# Reading the interface between a nanobody and a PilZ protein

The target is a PilZ domain-containing protein from Desulfoluna, possibly just one domain of it: MLDTILVKEDLQAFITCPSCHRVKEQDVSTFMGVECHVKIRCRCSCGHSFHVQLERRQFLRKDVSLPVVCKIEERGYRLSGTVTDLSQSGLRVRLVTSVPLEVGMRVDLSFHLDDRDHSLVEKFGTIRSISDLEVGMAFDSTQHYGKLGLYIEFH

The starting binder is a nanobody, numbered sequentially along its chain: QVQLVESGGGLVQAGGSLRLSCAASGRTFSSYDMGWFRQAPGKERDIVAAITRSGDITYYADSVKGRFTISRDNAKNTVYLQMNSLKPEDTAVYYCNANAPRGGSLRSATSWGQGTQVTVSS

This is the structural model for those sequences.
């Protein structure tokens, strides 16, 4: 059974060596994209190696308003819209205009966060719902390294 | 900001091995957690392995556990990825990544190399 360590909201974890009981505060942002559970291998300064499972609370969604370009290569579409909510698993876009879309279509997403650096996000999503101009999408990958993961959690 | 240059990619037969290197220059290499990512055509860039600045914590994607080994040499400002038992599905552009964890004062939290192509033939 792996020891489970709860990751704090600032992406710090307290890791205790099971052999020497030394405690290390470790920034785990490198490992913790948007996944709630990550297994890591640790080597203590005492020489003991062990595994732990990192666990953090999954955020459901954030209300945002971010201009986005959606490209659907299958149909040759290049659509403008606004990301209206954003979560670790997906996002919702309000499109400027209605076009024929189907659930299951893959979308190339490009938008900038409204953080200090105006960080560029490029992700693939799959359409899961369509209601008028509102399109819900699941990210093809929920591993969000760098600024996107922090943005979702701390915005 | 740190500059990263990957090397060691190429064409290799299935079952073969490659060792990727990532040389860092610029700001202090020992301040960064390092990672290897890969991107196949039409797919997002995915993590392969990561190692903390002191080397005491490592992570491997399930698809590479037991076959790939990440290591770092802070004296040489270099991170390595030893890839053994290569499979055609390992074919991708491999990118080196440097990440300054929370609490760092760097202007950019993440830096990427230009990538090195790995092609595994069946």
């Amino acid at each position: 059974m792996l020891d489970t360590i709860l990751v704090k909201e600032d992406l710090q974890a307290f890791i205790t060596c099971p052999s020497c009981h030394r405690v290390k505060e470790q920034d785990v942002s490198t490992f913790m994209g948007v996944e709630c559970h990550v297994k890591i291998r640790c080597r203590c300064s005492c020489g003991h190696s062990f595994h732990v499972q990192l666990e953090r609370r999954q955020f459901l969604r954030k209300d945002v308003s971010l201009p986005v370009v959606c490209k659907i290569e299958e149909r040759g579409y290049r659509l403008s819209g606004t990301v209206t909510d954003l979560s670790q698993s997906g996002l919702r876009v309000r499109l400027v205009t209605s076009v024929p879309l189907e659930v299951g279509m893959r979308v190339d997403l490009s938008f900038h966060l409204d953080d200090r650096d105006h960080s560029l996000v490029e992700k693939f999503g799959t359409i899961r719902s369509i209601s008028d101009l509102e399109v819900g999408m699941a990210f093809d990958s929920t591993q969000h390294y760098g600024k996107l993961g922090l943005y979702i959690e701390f915005h | 900001q740190v500059q990263l240059v990957e090397s060691g990619g190429g064409l290799v037969q299935a079952g073969g091995s490659l060792r990727l290197s990532c040389a860092a220059s610029g700001r202090t290499f020992s301040s960064y957690d390092m990672g290897w990512f890969r991107q196949a055509p039409g797919k997002e860039r995915d993590i392969v392995a990561a190692i903390t600045r002191s080397g005491d914590i490592t992570y491997y994607a399930d698809s590479v556990k037991g076959r790939f080994t990440i290591s770092r040499d802070n004296a040489k400002n270099t991170v390595y990825l030893q890839m053994n038992s290569l499979k055609p599905e390992d074919t991708a552009v491999y990118y080196c990544n440097a990440n300054a964890p929370r609490g760092g004062s760097l202007r950019s939290a993440t830096s990427w190399g230009q990538g090195t192509q790995v092609t595994v033939s069946s």

All structures and outcomes here are computed predictions, not measurements, and real binding may differ.

## Candidate 1

Note on T52D + P101G + T110N: predicted binding goes up sharply. In the binder's CDR2, Asp52 rests against target Phe31, as threonine did. Binder Gly101, in CDR3, only grazes the target, and Asn110 makes no lasting contact. Binder Asp56 switches its salt bridge from target Lys24 to Arg43. No single replacement can be credited, and all three carry forward as the running best.

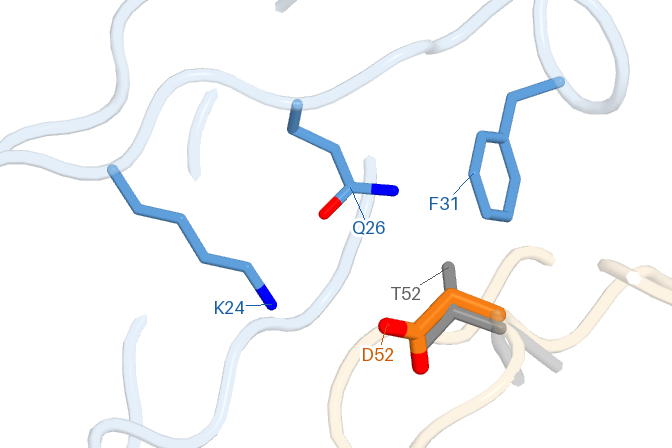
T52D near target Lys24, Gln26 and Phe31, with the old side chain gray, the new one orange and target residues blue. Here and below, any dashes link polar atoms that lie close in one sampled model; some don't hold up in repeat predictions, and the text doesn't count them.

## Candidate 2

Relative to the running best, N99I + S108G + A109S greatly weakens the predicted association. The binder's CDR3 Asn99 hydrogen-bonds to target Ser29 and Thr30, whereas isoleucine can only lean on Thr30. Binder positions 108 and 109 stay clear of the target. A branched hydrocarbon may suit this polar spot poorly, though its effect is not isolated.

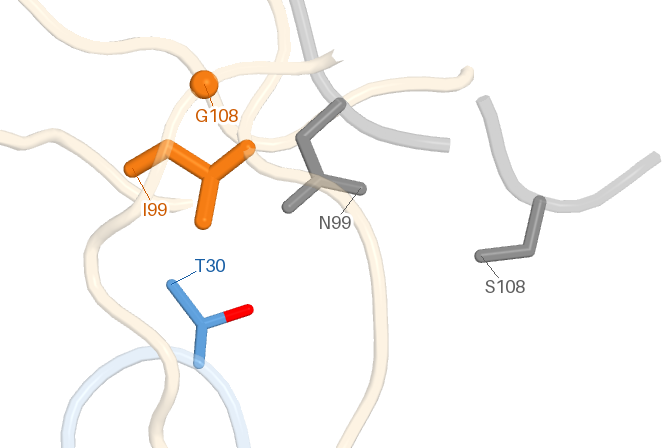
Overlay of N99I and S108G, with target Thr30.

## Candidate 3

Entry for D56Y + G101F + R102Y: against the running best, predicted binding deteriorates severely. The model finds no reliable placement, so only the old contacts can guide us. Binder Asp56 pairs with target Arg43, and binder Arg102 with target Asp10. Neutral aromatic rings cannot form these salt bridges, which may explain the loss.

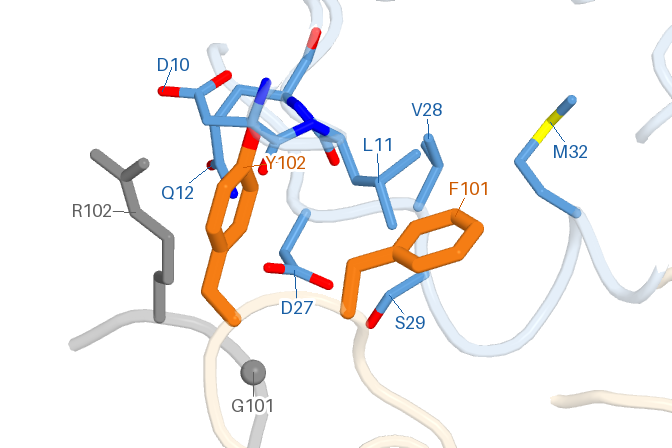
Overlay of R102Y and G101F, with target Asp10, Asp27 and nearby residues.

## Candidate 4

D52F + T58Q + Y59W likely makes a much looser binder than the running best, by prediction. Again no trustworthy complex emerges. In the running best, the binder's Asp52 and Tyr59 both touch target Phe31, and its Thr58 pairs backbones with target Arg41. Larger side chains may crowd this stretch of CDR2.

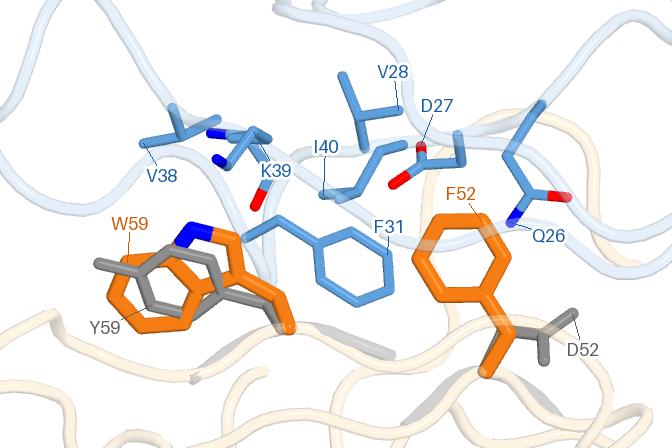
Overlay of Y59W and D52F, with target Phe31, Val38, Ile40 and their neighbors.

## Candidate 5

If D33N + D52L + G55Y is introduced, binding is expected to weaken greatly. Binder Asn33, in CDR1, sheds a charge that sat near target Asp27 and hydrogen-bonds to target Gln26. Binder Leu52 meets target Gln26 and Phe31, while Tyr55 finds no partner. However, the binder moves, and its Ile57 leaves target Phe31. The local gains apparently do not make up for this disturbance.

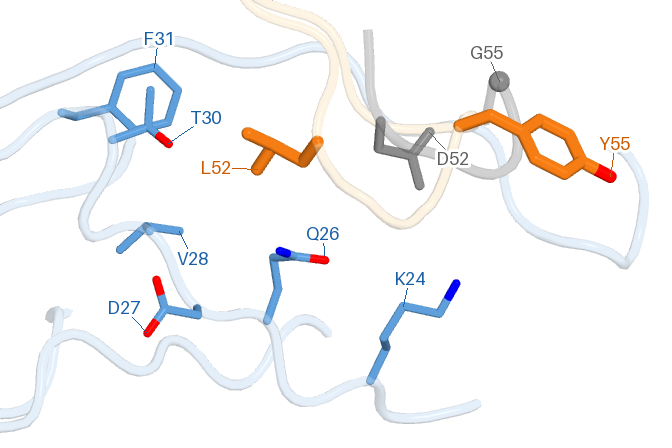
G55Y and D52L, with target Lys24, Gln26, Phe31 and nearby residues.

## Candidate 6

Consider I51F + D56E + N99Q + G101S, which tends to worsen predicted binding. Binder Glu56 keeps the backbone bond to target Arg43, but its longer side chain pairs with target Lys24 instead. Binder Gln99 bonds to target Ser29 and no longer to Thr30, while Phe51 and Ser101 remain marginal. Keeping a side chain's chemistry while changing its reach can redirect its contacts.

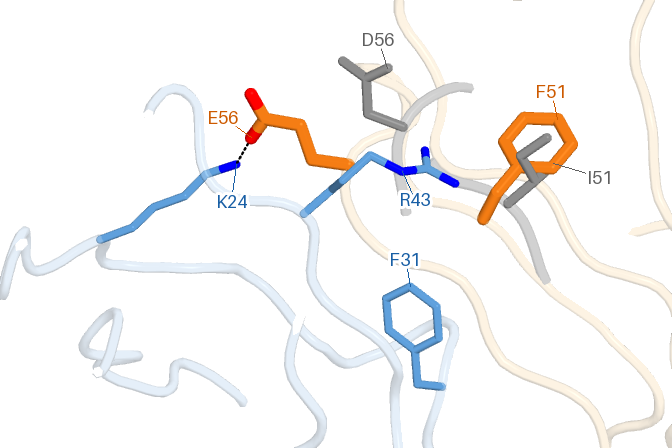
Overlay of D56E and I51F, with target Lys24, Phe31 and Arg43.

## Candidate 7

Note on S31L + D52S + G101P + L106I: predicted binding goes down. Binder Ser52 only brushes target Phe31, and binder Asp56 trades target Arg43 for Lys24. Binder Pro101 settles against target Asp27, while Leu31 and Ile106 stay out of contact. The looser fit around CDR2 may be the cost.

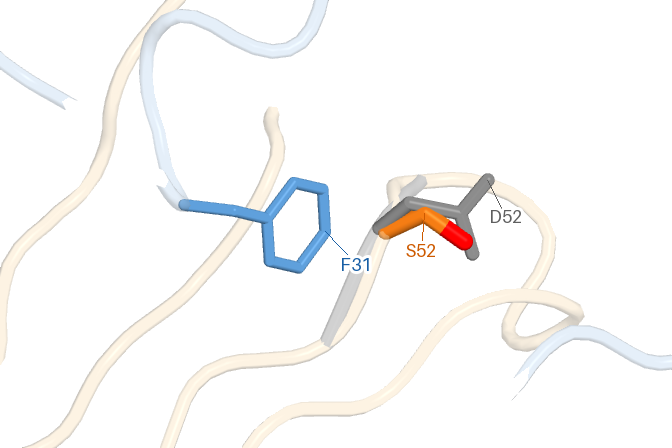
Overlay of D52S, with target Phe31.

## Candidate 8

Relative to the running best, D52S + Y59F + G101N weakens the predicted association. Binder Phe59 keeps tyrosine's contacts with target Phe31, Val38 and Ile40, and binder Asn101 gains a hydrogen bond to target Ser29. Yet binder Ser52 again makes only slight contact, and Asp56 again abandons target Arg43. Perhaps an acid at binder position 52 helps steer Asp56 toward that arginine.

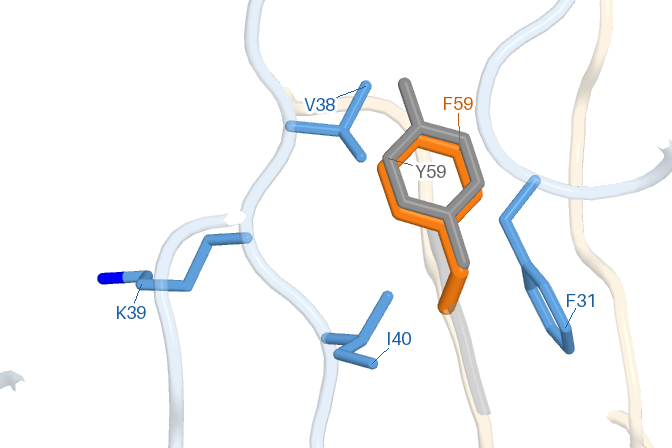
Y59F, with target Phe31, Val38, Lys39 and Ile40.

## Candidate 9

Entry for G55K + I57V + R102F: against the running best, predicted binding deteriorates drastically. No dependable binding geometry is found. Binder Ile57 normally nestles among target Gln26, Phe31, Ile40 and Cys42, a space valine might underfill. Binder Lys55 would put positive charge near target Arg43, and binder Phe102 cannot form a salt bridge with target Asp10. Any of these could be responsible.

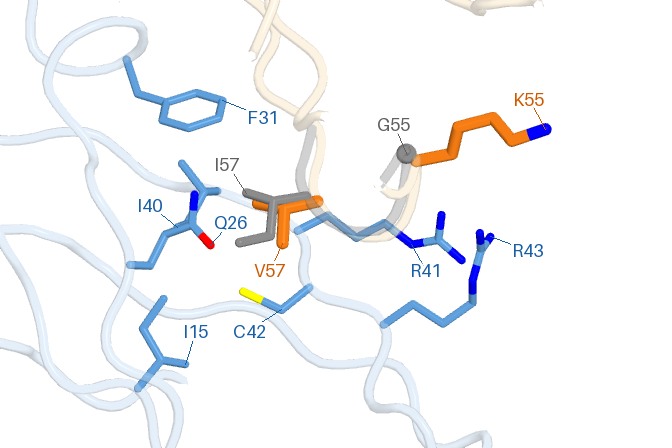
Overlay of I57V and G55K, with target Phe31, Ile40, Arg43 and surrounding residues.

## Candidate 10

D52G + S54F + G101D likely makes a looser binder than the running best, according to the model. Binder Gly52 scarcely reaches target Phe31, Phe54 engages nothing, and Asp101 stays peripheral. Binder Ile57 loses target Cys42, and Asp56 turns from target Arg43 to Lys24, echoing the candidates with serine at position 52.

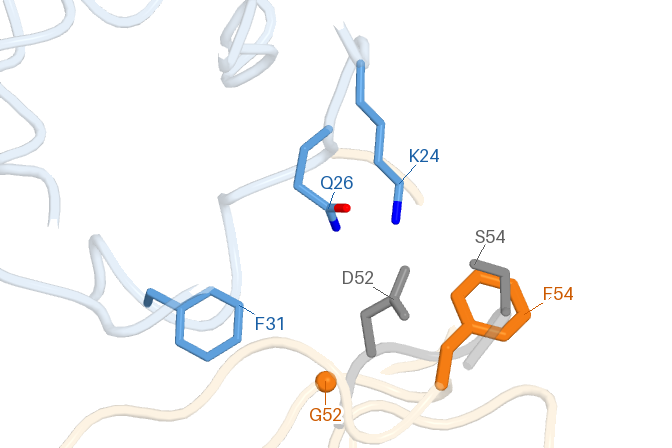
D52G and S54F, with target Lys24, Gln26 and Phe31.

## Candidate 11

If Y59T is introduced, binding is expected to improve. Binder Thr59 retains the contacts with target Phe31, Val38 and Ile40 and adds a hydrogen bond to the backbone of target Lys39. Threonine offers a methyl group for the nonpolar patch and a hydroxyl close to its own main chain, which plausibly suits the edge of this target strand. This lone replacement joins the running best.

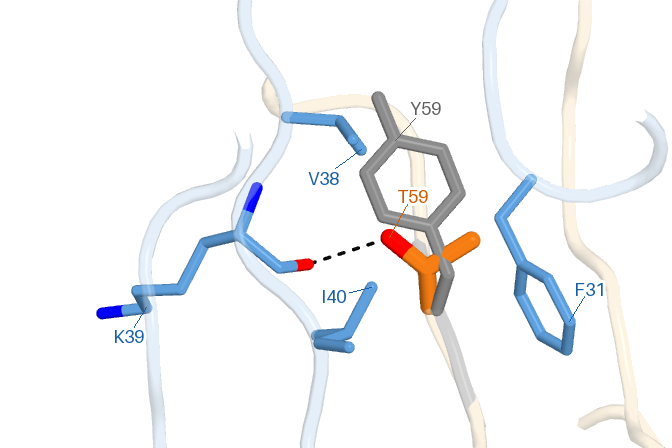
Overlay of Y59T, with target Phe31, Val38, Lys39 and Ile40.

## Candidate 12

Consider T58I + G101R + S105K + S108N, which tends to leave predicted binding about where it is. Binder Ile58 keeps the backbone pairing with target Arg41, a bond that does not need threonine's hydroxyl. The new CDR3 side chains make no lasting contact, so these positions seem tolerant. The running best is unchanged.

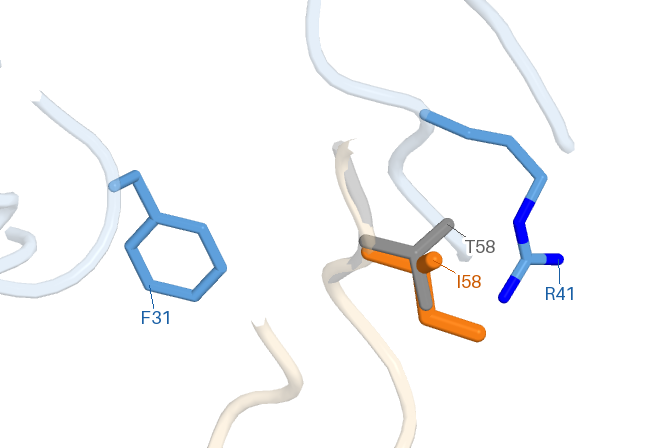
T58I, with target Phe31 and Arg41.

## Candidate 13

Note on D52S + T59Y + G101P + S105G: predicted binding goes down. Restoring binder Tyr59 removes the hydrogen bond to target Lys39, and binder Ser52 loosens the contact with target Phe31. Binder Pro101 touches target Asp27, while Gly105 touches nothing. The result agrees with the earlier preference for Thr59, though the other replacements may contribute.

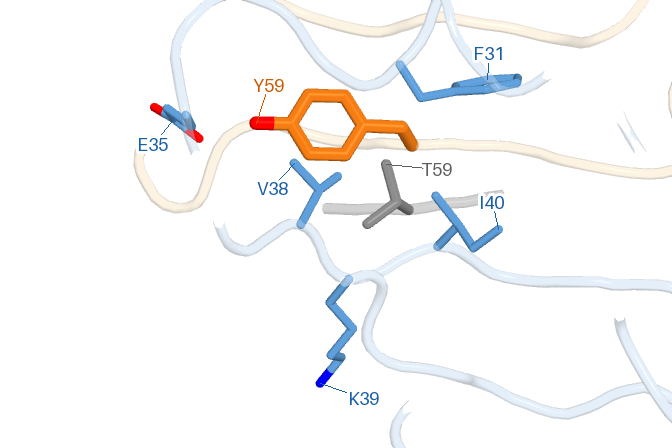
T59Y, with target Phe31, Glu35, Val38, Lys39 and Ile40.

## Candidate 14

Relative to the running best, D33N + N99G + S108G + A109G strengthens the predicted association. Binder Asn33 keeps aspartate's contact with target Thr30, adds Phe31 and hydrogen-bonds to the backbone of target Asp27. Binder Gly99 gives up the bonds to target Ser29 and Thr30, but Gly108 now pairs backbones with Ser29, and Gly109 comes within reach. The binder's Gly101 also bonds to target Asp27.

Removing side chains may let CDR3 lie closer to the target. D33N and S108G each appeared in a poorer candidate earlier, so the credit goes to the combination, which carries forward.

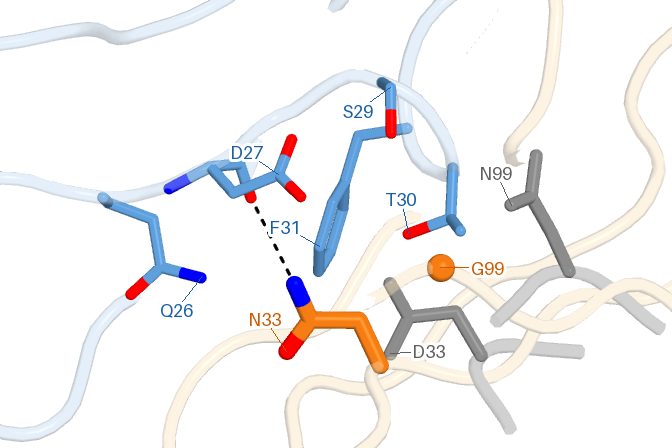
D33N and N99G, with target Gln26, Asp27, Ser29, Thr30 and Phe31.

## Candidate 15

Entry for A50R + D56Y + T58R: against the running best, predicted binding deteriorates steeply. The model cannot settle on a complex. Binder Arg50 puts a long, charged chain where alanine meets target Phe31. Binder Tyr56 forfeits the salt bridge to target Arg43, and binder Arg58 would lie near target Arg41. Crowding and repulsion are both plausible causes.

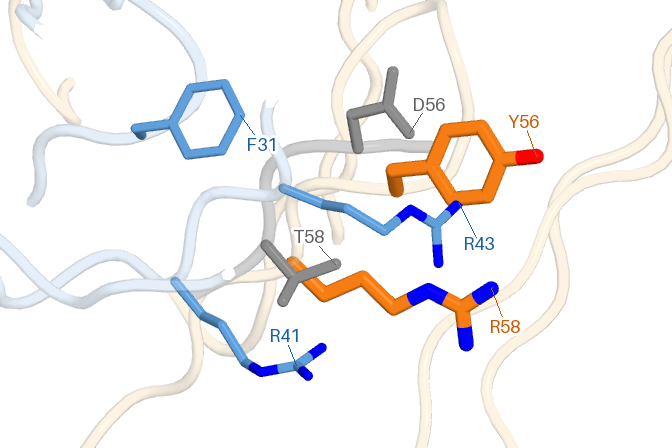
Overlay of D56Y and T58R, with target Phe31, Arg41 and Arg43.

## Candidate 16

A50M likely makes a far looser binder than the running best, in the prediction. This single replacement leaves no credible docking. Binder Ala50 lies directly against target Phe31, and methionine is also nonpolar, so size is the probable problem. That reading fits the arginine tried here too.

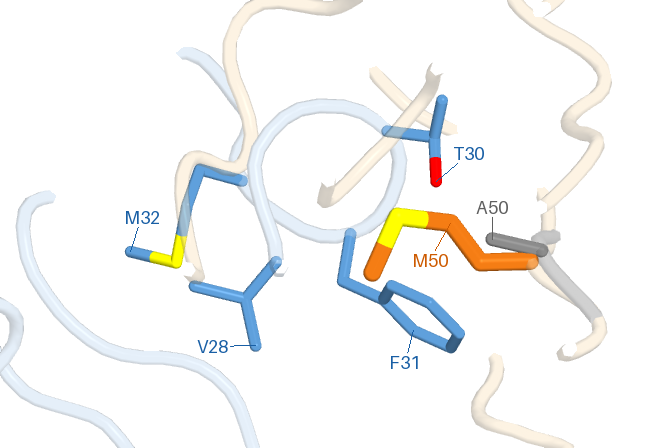
Overlay of A50M, with target Val28, Thr30, Phe31 and Met32.

## Candidate 17

If D52W is introduced, binding is expected to weaken greatly. In the running best, binder Asp52 touches target Phe31 and now also forms a salt bridge with target Lys24. With tryptophan the binder docks differently, placing the ring against target Tyr145, Gly149 and Glu153. The original site probably lacks room for it, and the charge pair is lost as well.

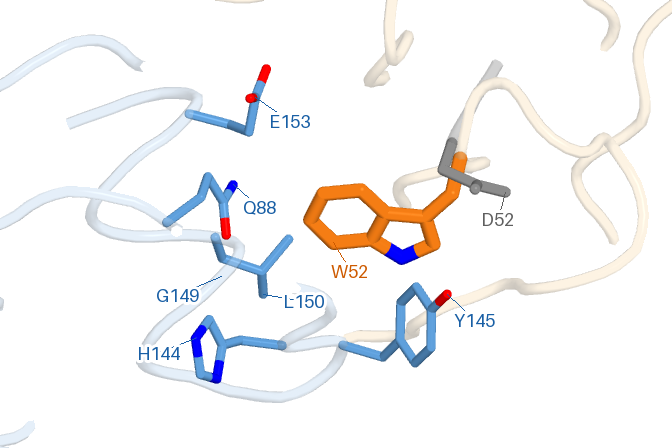
Overlay of D52W, with target Tyr145, Gly149, Glu153 and nearby residues.

## The resulting design

The best design overall is candidate 14, which carries D33N + T52D + Y59T + N99G + P101G + S108G + A109G + T110N. It is predicted to bind far better than the starting nanobody, with a confidently modelled interface.

Its sequence is: QVQLVESGGGLVQAGGSLRLSCAASGRTFSSYNMGWFRQAPGKERDIVAAIDRSGDITTYADSVKGRFTISRDNAKNTVYLQMNSLKPEDTAVYYCNAGAGRGGSLRGGNSWGQGTQVTVSS

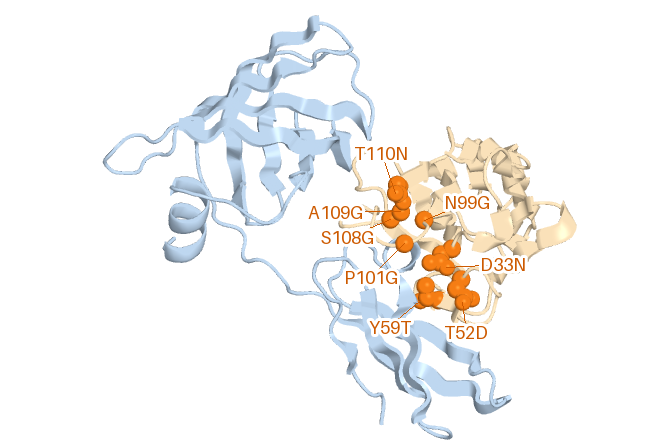
The final complex, with the target pale blue, the binder pale orange and side chains that differ from the start as orange spheres.

## What this target wants

The predictions favor a snug fit around target Phe31, supplied by binder Asn33, Ile47, Ala50, Asp52, Ile57 and Thr59. Position 50 should stay small, and threonine beats tyrosine at 59. Isoleucine at 57 and the backbone pairing of binder residues 56 and 58 with target Arg43 and Arg41 appear worth keeping.

They also favor complementary charges: binder Asp52 near target Lys24, binder Asp56 near target Arg43, and binder Arg102 near target Asp10 and Glu25. Together with Asn33, glycines at binder positions 99, 108 and 109 appear to help CDR3 form backbone bonds with target Asp27 and Ser29.

The clearest thing to avoid is added bulk at binder positions 50 and 52. Shrinking Asp52 or replacing Asp56 or Arg102 also accompanies weaker predicted binding, though those changes are only ever tested alongside others.